# Design review: a helical minibinder against a MoaD/ThiS family protein

The target is a MoaD/ThiS family protein from Thermaerobacter, one of a family of small sulfur-carrier proteins with a ubiquitin-like fold. The site poses a mixed problem. Nonpolar strand residues offer a surface to bury, but arginines and aspartates surround it, and glycine-rich loops present bare backbone. A binder must cover the greasy part while giving the charges and exposed backbone suitable partners.

Structures and outcomes here are all computed predictions of interface quality, and no experiment stands behind them.

Target: MQFRVRLGPDLARAAGVPVAVVEAPIETTVEQILLRLGEDYPALREALSTALLVAGGRVLGRREVVPAGVDLALLQPMAGGQGGG

Starting binder: SFLFVSFGFEDFDPKQAKRIFKIIKQNLDFMEQENPSSELLLEKMDKLKKKLKDVKKAIKEGKIKNKEDIRRQLQQVLMLYEEVIEVNEEAEQQ

This is the structural model for those sequences.
């Protein structure tokens, strides 16, 4: 199953695409999606440790199963040393 | 307490909402530095910017301080953010 994750402008430049596509099973959690994003797009790995996955005006929980067929967006802290902690 | 549908509201932390507002503002500032030319994108960015300003002011003045009000404002801000990056993606493909 393909999950489409819309990237903010900073991450889109880092990944080279405005939308990242991840193949994952139907019952995949947010945490697992972020892991696969980092595997498929290594340039995003550092940012993904602090990134939030957003859908329908809400932040999805890390252990929440990602709903099928929804538009996903990443929200991450901008190039901040404090996020790298 | 009632469970809210959608994102574990019983774990909601108002300090995290303020952090999310700050992160969204940083992303918006980055986009403004790019001097976008799309009228629709500029409209959506301005709407989000005004919303963030209003929410920040309301929190400072003590007009919103309970958990439910902050959650509602966060939801509205996130929906506007989603619109902005969707329109930005479309504008960059032209």
């Amino acid at each position: 199953m393909q999950f489409r994750v819309r990237l903010g402008p900073d991450l889109a430049r880092a990944a080279g695409v405005p939308v990242a596509v991840v193949e994952a099973p139907i019952e995949t959690t947010v945490e697992q999606i972020l892991l696969r994003l980092g595997e498929d797009y290594p340039a995003l790995r550092e940012a993904l440790s602090t990134a939030l996955l957003v859908a329908g005006g809400r932040v999805l929980g890390r252990r929440e199963v990602v709903p099928a067929g929804v538009d996903l967006a990443l929200l991450q802290p901008m190039a901040g040393g404090q996020g790298g902690g | 307490s009632f469970l809210f549908v959608s994102f574990g509201f019983e774990d909601f932390d108002p300090k995290q909402a303020k952090r999310i507002f700050k992160i969204i503002k940083q992303n918006l500032d980055f986009m403004e530095q790019e001097n976008p030319s799309s009228e629709l994108l500029l409209e959506k960015m301005d709407k989000l910017k005004k919303k963030l300003k209003d929410v920040k002011k309301a929190i400072k003045e003590g007009k919103i301080k309970n958990k439910e009000d902050i959650r509602r404002q966060l939801q509205q801000v996130l929906m506007l953010y989603e619109e902005v990056i969707e329109v930005n993606e479309e504008a960059e493909q032209q």

Two binder helices do the work. In helix 1, I20, I23 and I24 cover the target's L52, L75 and P77, F30 and M31 sit on P9, and E34 forms a salt bridge with R13. In helix 3, L78 covers V54, G57 and R58, Y81 hydrogen-bonds to the backbone of L74, E82 does the same with G56 and G57, and E89 pairs with R6.

Each design below alters the best one so far, called the reference. A design predicted to bind better becomes the new reference; otherwise the reference stands.

## 1. N88Y

According to the structural model, N88Y leaves binding to the target about unchanged, so the reference stands. N88, in helix 3, has no steady contact with the target. Y88 lies against the target's P9, and Q26 of the binder gains a hydrogen bond to the backbone of M78, while E82 loses its packing on G56. The new aromatic contact is probably too peripheral to matter much.

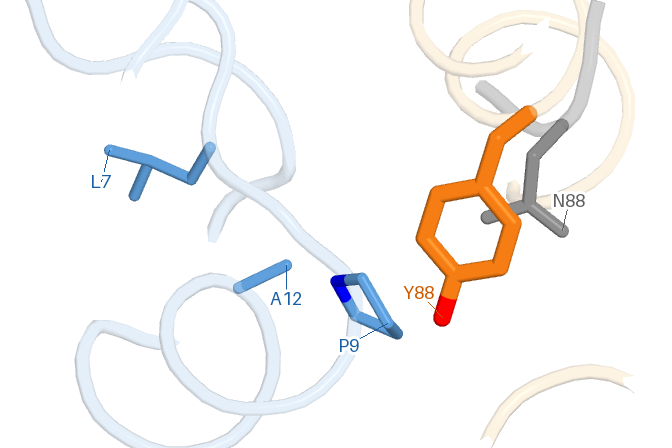
Close-up of N88Y, with the old side chain gray, the new one orange and target residues L7, P9 and A12 blue. Throughout, dashed lines are the polar contacts of just the one model drawn; only those that persist from model to model count as bonds in the text.

## 2. E82D

Against the reference, E82D likely loses on binding, and by a large margin; the reference stays. In helix 3, E82 packs on the target's V54, A55 and G56 and hydrogen-bonds to the backbone of G56 and G57. With D82 the model finds no trustworthy placement for the complex, so no new contacts can be read. Aspartate keeps the charge but is shorter, and may not reach the glycine loop.

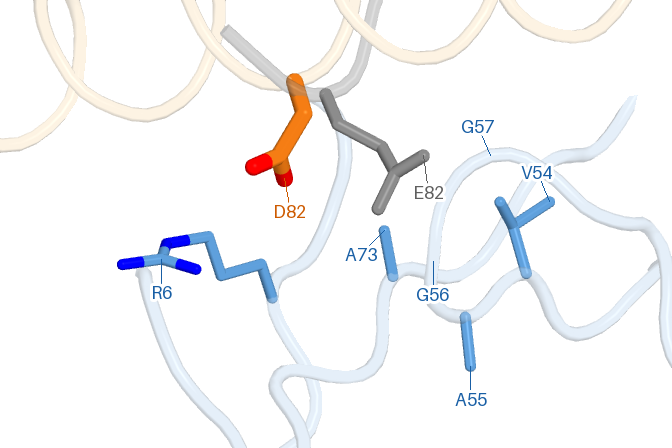
Close-up of E82D beside target residues V54, A55, G56 and G57.

## 3. Y81H

Mutation: Y81H. Predicted binding call: far weaker than the reference, which is kept. Y81, in helix 3, packs on the target's L75 and hydrogen-bonds to the backbone of L74. The complex with H81 is not placed with confidence, so the fate of those contacts is unknown. Histidine is smaller and more polar than tyrosine, which probably suits the surface of L75 less well.

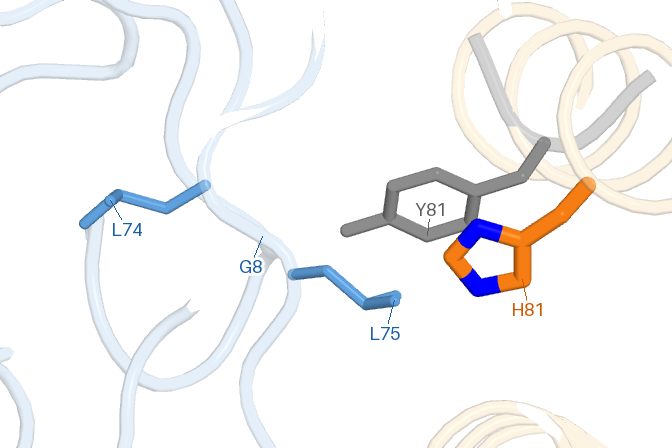
Close-up of Y81H beside target residues G8, L74 and L75.

## 4. N27H, E34K, L78Q, E89Q

I'd call N27H, E34K, L78Q and E89Q together a clear predicted loser for binding the target, and the reference carries on. In helix 1, N27 hydrogen-bonds to the backbone of Q76 and packs on M78, while E34 pairs with R13. In helix 3, L78 covers V54, G57 and R58, and E89 pairs with R6 beside P18 and V19. The model cannot dock this version reliably. E34K sets a positive charge where R13 had a negative partner, a plausible contributor, but the four replacements cannot be separated.

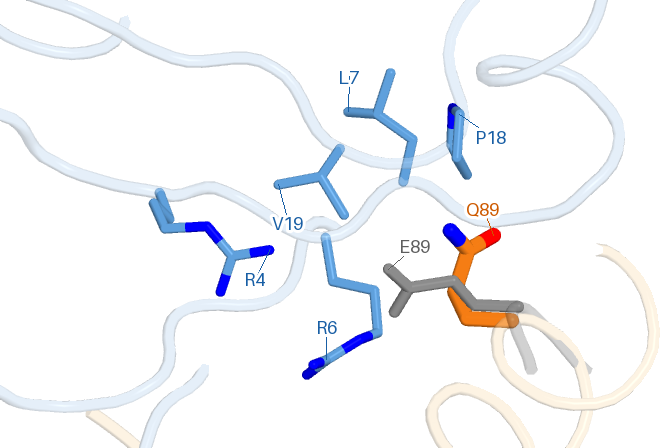
Close-up of E89Q, laid onto the earlier design's pose, near target residues R4, R6, P18 and V19.

## 5. S6W, F30Y, E34Y, L78D

Once S6W, F30Y, E34Y and L78D are made, the interaction with the target is predicted to be severely undermined, so the reference is unchanged. S6, in a loop, has no steady contact. In helix 1, F30 packs on the target's P9, D10 and M78, and E34 pairs with R13; in helix 3, L78 covers V54, G57 and R58. Again the modelled pose is too uncertain to read. L78D may hurt by placing a charge against nonpolar V54, though the group hides each replacement's share.

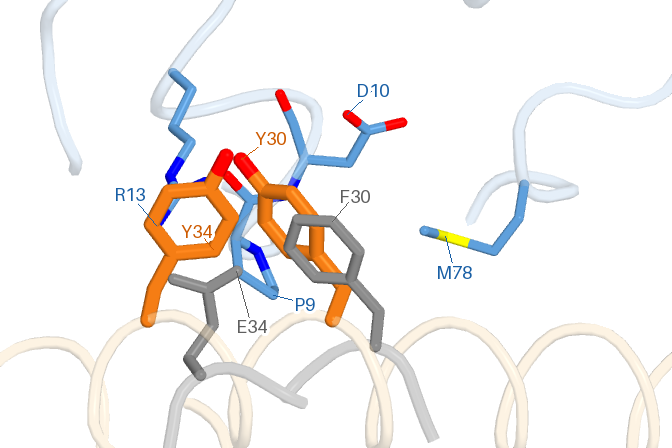
Close-up of F30Y and E34Y, laid onto the earlier design's pose, near target residues P9, D10, R13 and M78.

## 6. I85L

According to the structural model, I85L increases binding to the target, and the design becomes the new reference. I85, in helix 3, packs on the target's R6 and A73. L85 keeps R6, gives up A73 and reaches L7 and G8, while E82 loses its packing on G56. The two side chains are equally greasy but differently branched, so the gain probably reflects a better fit of shape.

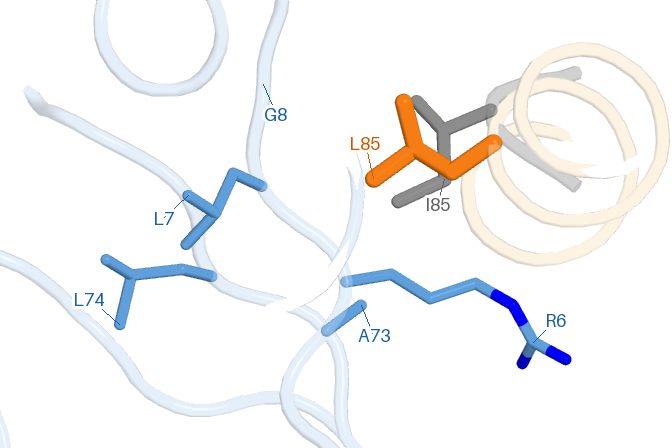
Close-up of I85L beside target residues R6, L7, G8 and A73.

## 7. Q75S

Against the reference, Q75S likely ties on binding, and the reference stays in place. Q75, in helix 3, packs on the target's G57. The shorter S75 hydrogen-bonds to the backbone of G57 instead. One modest contact replaces another, which may be why the prediction hardly moves.

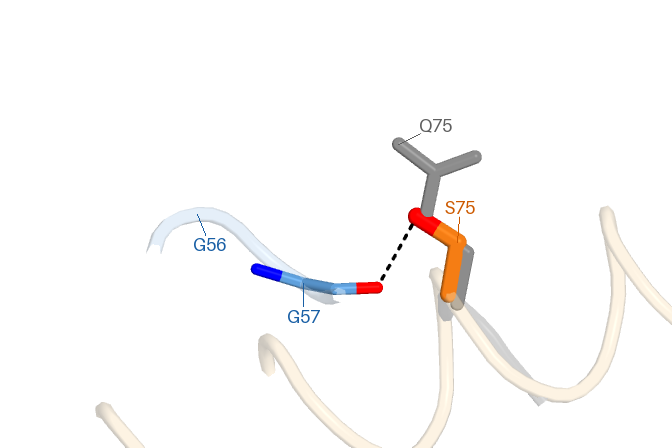
Close-up of Q75S beside target residues G56 and G57.

## 8. F2N, I24T, F30Q

Mutations: F2N, I24T and F30Q. Predicted binding call: improved, making this the new reference. Position 2 lies in a loop and touches nothing steadily before or after. In helix 1, I24 packs on the target's L75, while T24 only grazes it. F30 packs on P9 in the current reference; Q30 packs on D10 instead. L85 also loses G8. Polar glutamine may suit the aspartate better than phenylalanine does, but the gain belongs to all three replacements together.

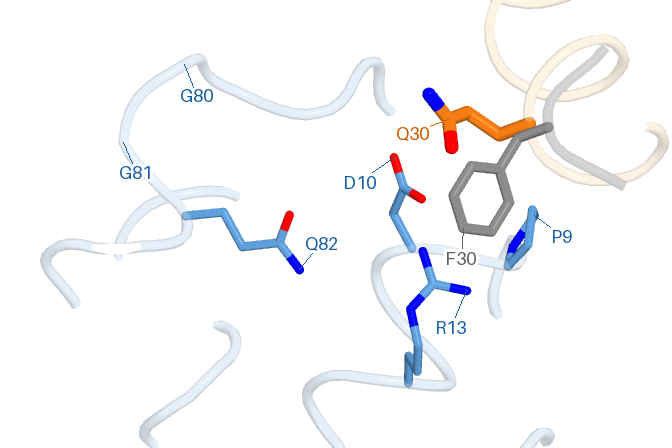
Close-up of F30Q beside target residues P9, D10 and R13.

## 9. F4S, V5A, E82L, E92R

I'd call F4S, V5A, E82L and E92R together a strong predicted loser for binding the target; the reference holds. F4 and V5, in a loop, have no steady contacts in either form. In helix 3, E82 packs on the target's V54 and A55 and hydrogen-bonds to the backbone of G56 and G57, whereas L82 packs only on A73. E92 gives up P18 on becoming arginine. Y81 also loses its hydrogen bond to the backbone of L74, while Q30 gains P9 and M79 gains G56. Leucine cannot replace glutamate's hydrogen bonds, a likely part of the loss.

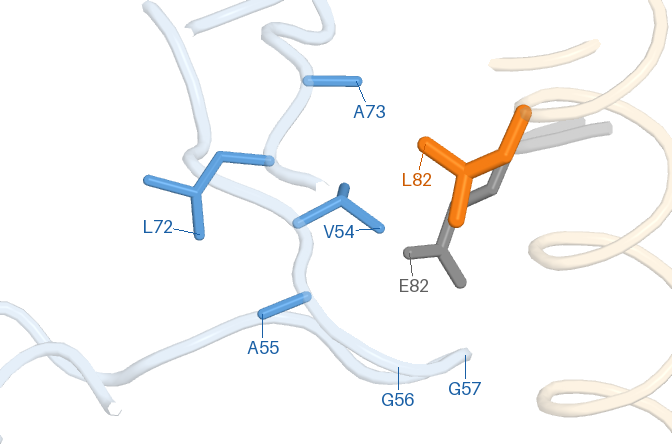
Close-up of E82L beside target residues V54, A55, G56, G57 and A73.

## 10. E89S

Once E89S is made, the interaction with the target is predicted to be about as strong as in the reference, which is retained. E89, in helix 3, forms salt bridges with the target's R4 and R6 and packs on V19, with D71's like charge nearby. S89 drops the salt bridges and packs on P18. The charge pairing here seems to add little to the predicted binding.

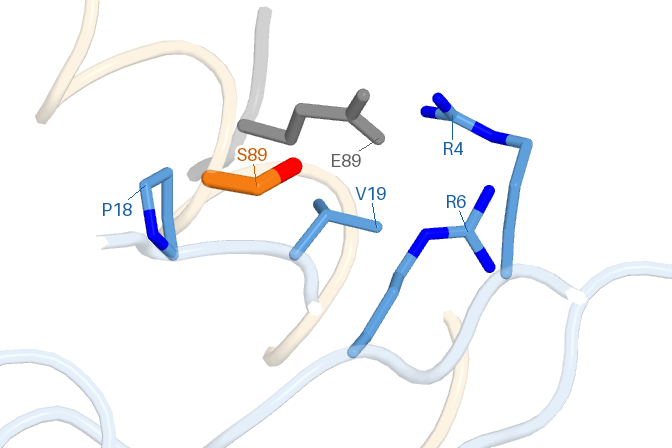
Close-up of E89S beside target residues R4, R6, P18 and V19.

## 11. F7K, Y81M, E89W

According to the structural model, F7K, Y81M and E89W together greatly decrease binding to the target, and the reference remains. F7, in a loop, makes only a marginal contact with E64, and K7 makes none that lasts. In helix 3, M81 still packs on L75 but loses the hydrogen bond to the backbone of L74. W89 loses the salt bridges with R4 and R6 but packs on P18 and V19. In helix 1, R19 gains a hydrogen bond to the backbone of T50, I23 gains L52 and N27 gains P9. Methionine's inability to replace tyrosine's hydrogen bond may contribute; the grouping leaves that open.

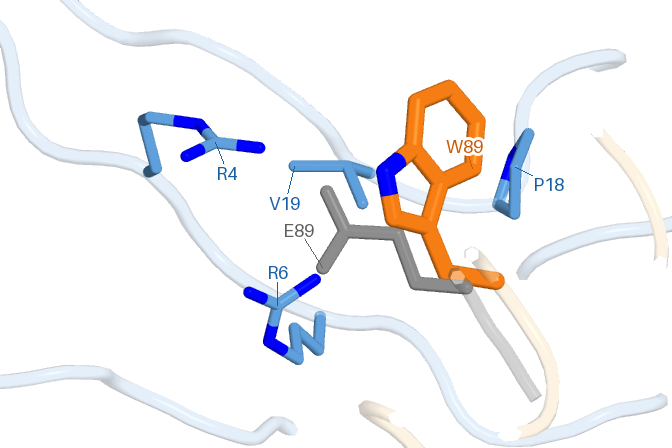
Close-up of E89W beside target residues R4, R6, P18 and V19.

## 12. T24I, M31R, L78T

Against the reference, T24I, M31R and L78T together likely lose badly on binding, so the reference is not replaced. The modelled pose differs, so contacts do not compare one for one. In helix 1, I24 packs on the target's L52 where T24 grazed L75. M31 leaves P9; as R31 it forms a salt bridge with E64 and hydrogen-bonds to the backbone of V59, but lies against like-charged R58. In helix 3, L78 gives up V54, G57 and R58, and T78 packs on L52. The smaller, more polar threonine probably covers nonpolar surface less well, though no single replacement can be blamed.

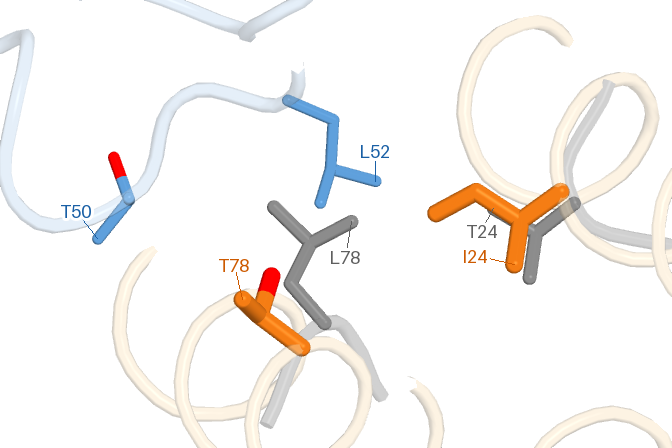
Close-up of T24I and L78T, with the old binder laid onto the new pose, near target residues T50 and L52.

## 13. L78I

Mutation: L78I. Predicted binding call: weakened relative to the reference, which stays. In helix 3, both L78 and I78 pack on the target's V54, G57 and R58. The contacts therefore do not explain the loss. A subtle difference in fit is possible, since the two side chains branch differently.

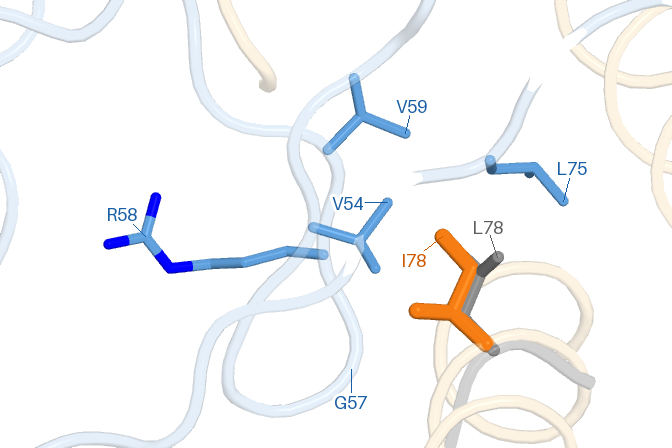
Close-up of L78I beside target residues V54, G57 and R58.

## 14. I23Q

I'd call I23Q a predicted loser for binding the target, and the reference continues. In helix 1, both I23 and Q23 pack on the target's L75, Q76 and P77, and M79 gains G56. The likely cost is polarity: glutamine sets a polar group against L75 and P77 without gaining a polar contact in return.

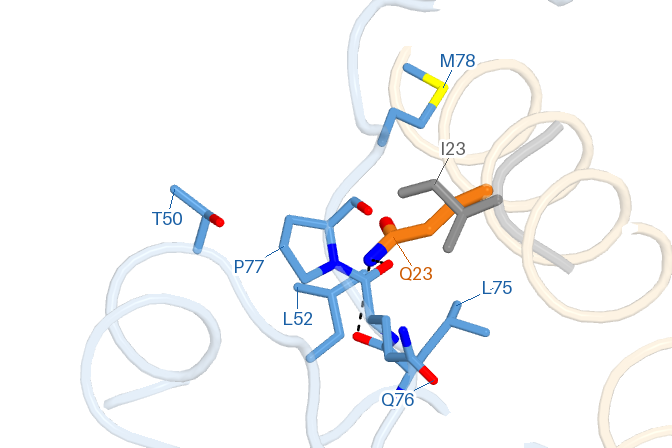
Close-up of I23Q beside target residues L75, Q76 and P77.

## 15. N2S, I23R, N27D, E92A

Once N2S, I23R, N27D and E92A are made, the interaction with the target is predicted to be strengthened, and this becomes the new reference. Position 2, in a loop, stays out of contact. In helix 1, R23 keeps L75, Q76 and P77, adds M78, forms a salt bridge with D10 and hydrogen-bonds to the backbone of Q76. N27 gives up L75 and its own hydrogen bond to that backbone; D27 packs on P9, close to like-charged D10. In helix 3, A92 no longer touches P18.

The pose shifts too. Q16 and R19 now pack on P77, and R19 forms a backbone-to-backbone hydrogen bond with M78, while Y81 loses its hydrogen bond to the backbone of L74. Arginine's charge suits D10, a plausible source of gain, but the four replacements are not separated.

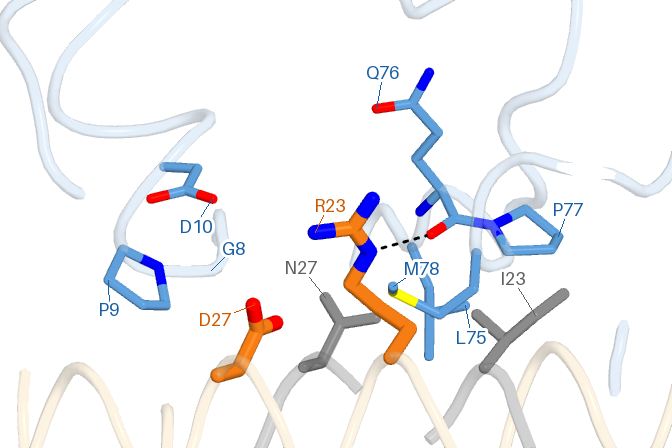
Close-up of I23R and N27D beside target residues P9, D10, L75, Q76, P77 and M78.

## 16. K15N, K22A, E89S

According to the structural model, K15N, K22A and E89S together leave binding to the target about unaffected, and the reference stands. Position 15, in helix 1, has no steady contact in either form. Further along that helix, K22 and A22 both pack on the target's M78. In helix 3, S89 swaps salt bridges with R4 and R6, and packing on V19, for a hydrogen bond to R6. A22's retained contact and S89's new one may be enough to hold the prediction level.

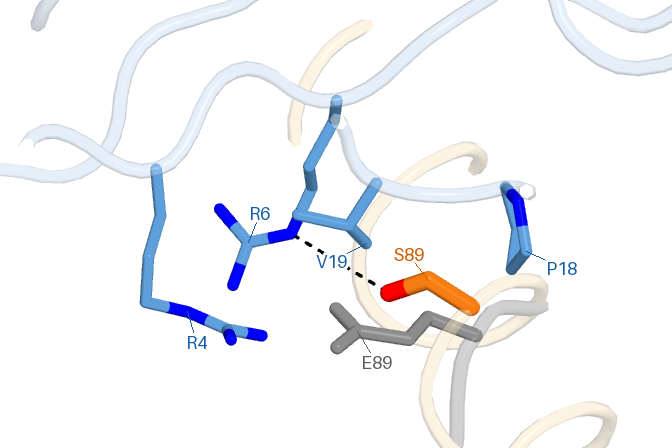
Close-up of E89S beside target residues R4, R6, P18 and V19.

## 17. E34M, M79A, Y81F, E86L

Against the reference, E34M, M79A, Y81F and E86L together likely lose on binding by a wide margin; the reference is kept. In helix 1, E34 pairs with the target's R13, while M34 has no steady contact. In helix 3, M79 packs on G56 and G57, but A79 only brushes G57. F81 keeps L75, and L86 keeps R6 without the acid's like charge near D71.

The pose shifts: Q16 and R19 lose P77, and R19 loses its backbone bond with M78. R23 gains hydrogen bonds to Q76 and the backbone of M78, and E82 gains G56. Losing the negative partner of R13 probably hurts, though the shares remain unknown.

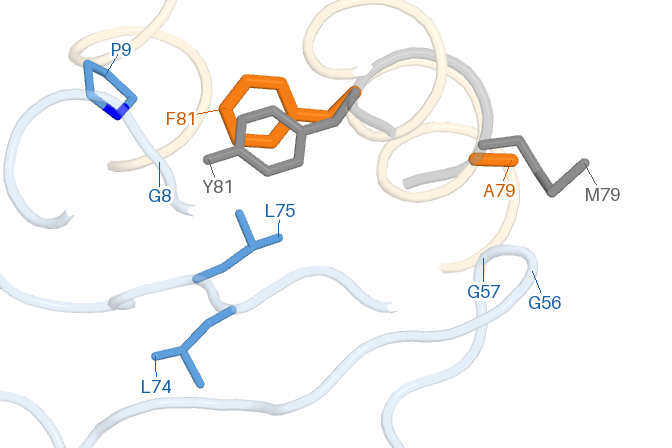
Close-up of Y81F and M79A beside target residues G56, G57, L74 and L75.

## 18. I20K, Q26E, E89P

Mutations: I20K, Q26E and E89P. Predicted binding call: far weaker than the reference, which is unchanged. In helix 1, I20 packs on the target's L52, L75 and P77, and Q26 packs on M78. In helix 3, E89 pairs with R4 and R6 and packs on V19. No dependable pose emerges, so the new contacts stay unknown. Lysine would bring a charge to the nonpolar patch under I20, a likely but unisolated problem.

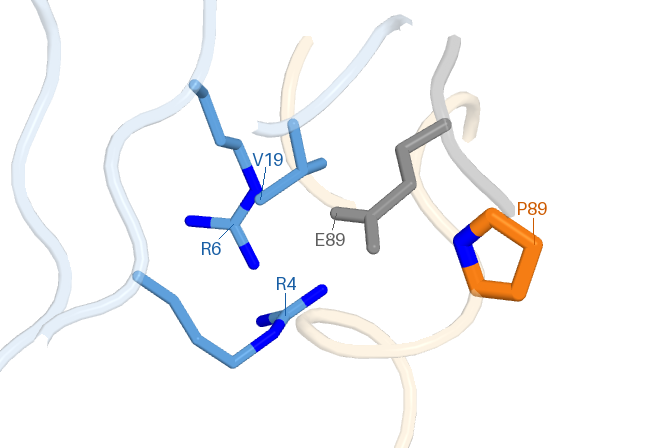
Close-up of E89P, laid onto the earlier design's pose, near target residues R4, R6 and V19.

## 19. E89S

I'd call E89S neutral for binding the target, as predicted, so the reference stands. In helix 3, E89 pairs with the target's R4 and R6 and packs on V19; S89 packs on P18 instead. The salt bridges again appear to contribute little to the predicted outcome.

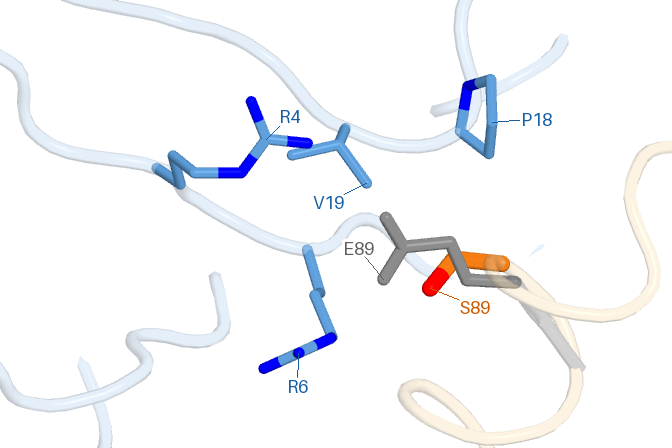
Close-up of E89S beside target residues R4, R6, P18 and V19.

## The best design

The overall best is the design that introduced N2S, I23R, N27D and E92A, built on I85L and then F2N, I24T and F30Q. It is predicted to bind far better than the starting binder, with a confidently modelled interface.

Final binder: SSLFVSFGFEDFDPKQAKRIFKRTKQDLDQMEQENPSSELLLEKMDKLKKKLKDVKKAIKEGKIKNKEDIRRQLQQVLMLYEEVLEVNEEAAQQ

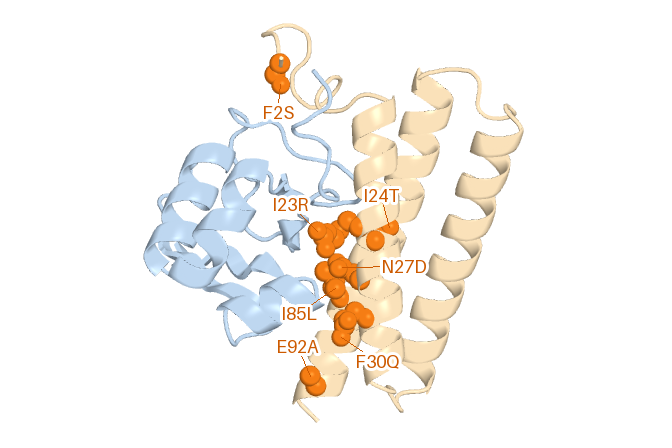
The whole final complex, with the target pale blue, the binder pale orange and the side chains that differ from the start shown as orange spheres.

## What this target wants from a binder

The predictions favor a nonpolar core with selective polar contacts around it. Position 78 wants leucine over V54 and G57: isoleucine alone weakens the prediction, and the polar or charged versions appear only in failing groups. Position 85 favors leucine over isoleucine beside R6 and L7. Position 20 is best kept nonpolar against L52, L75 and P77, though its lysine version was tested only in a group.

Position 82 wants glutamate, whose length and hydrogen bonds suit the G56 and G57 backbone. Aspartate alone is very costly, and leucine appears in a failing group. Position 81 favors tyrosine over L75: histidine alone is very costly, while methionine and phenylalanine remain unresolved within groups. Keeping an acid at position 34, opposite R13, is prudent, although every alternative came with other replacements.

Near D10, arginine at position 23 looks promising as part of a successful group, whereas glutamine alone is unfavorable. Threonine at 24, glutamine at 30 and aspartate at 27 also belong to improving groups, so their separate value is unknown.

Some positions are more forgiving. Serine is tolerated at 75 and 89, and tyrosine at 88. That tolerance at 89 need not extend to glutamine, tryptophan or proline, which were seen only in failing groups. What to avoid, on these predictions, is shortening E82, replacing Y81 casually, or putting polar groups against the nonpolar patch without a partner in return.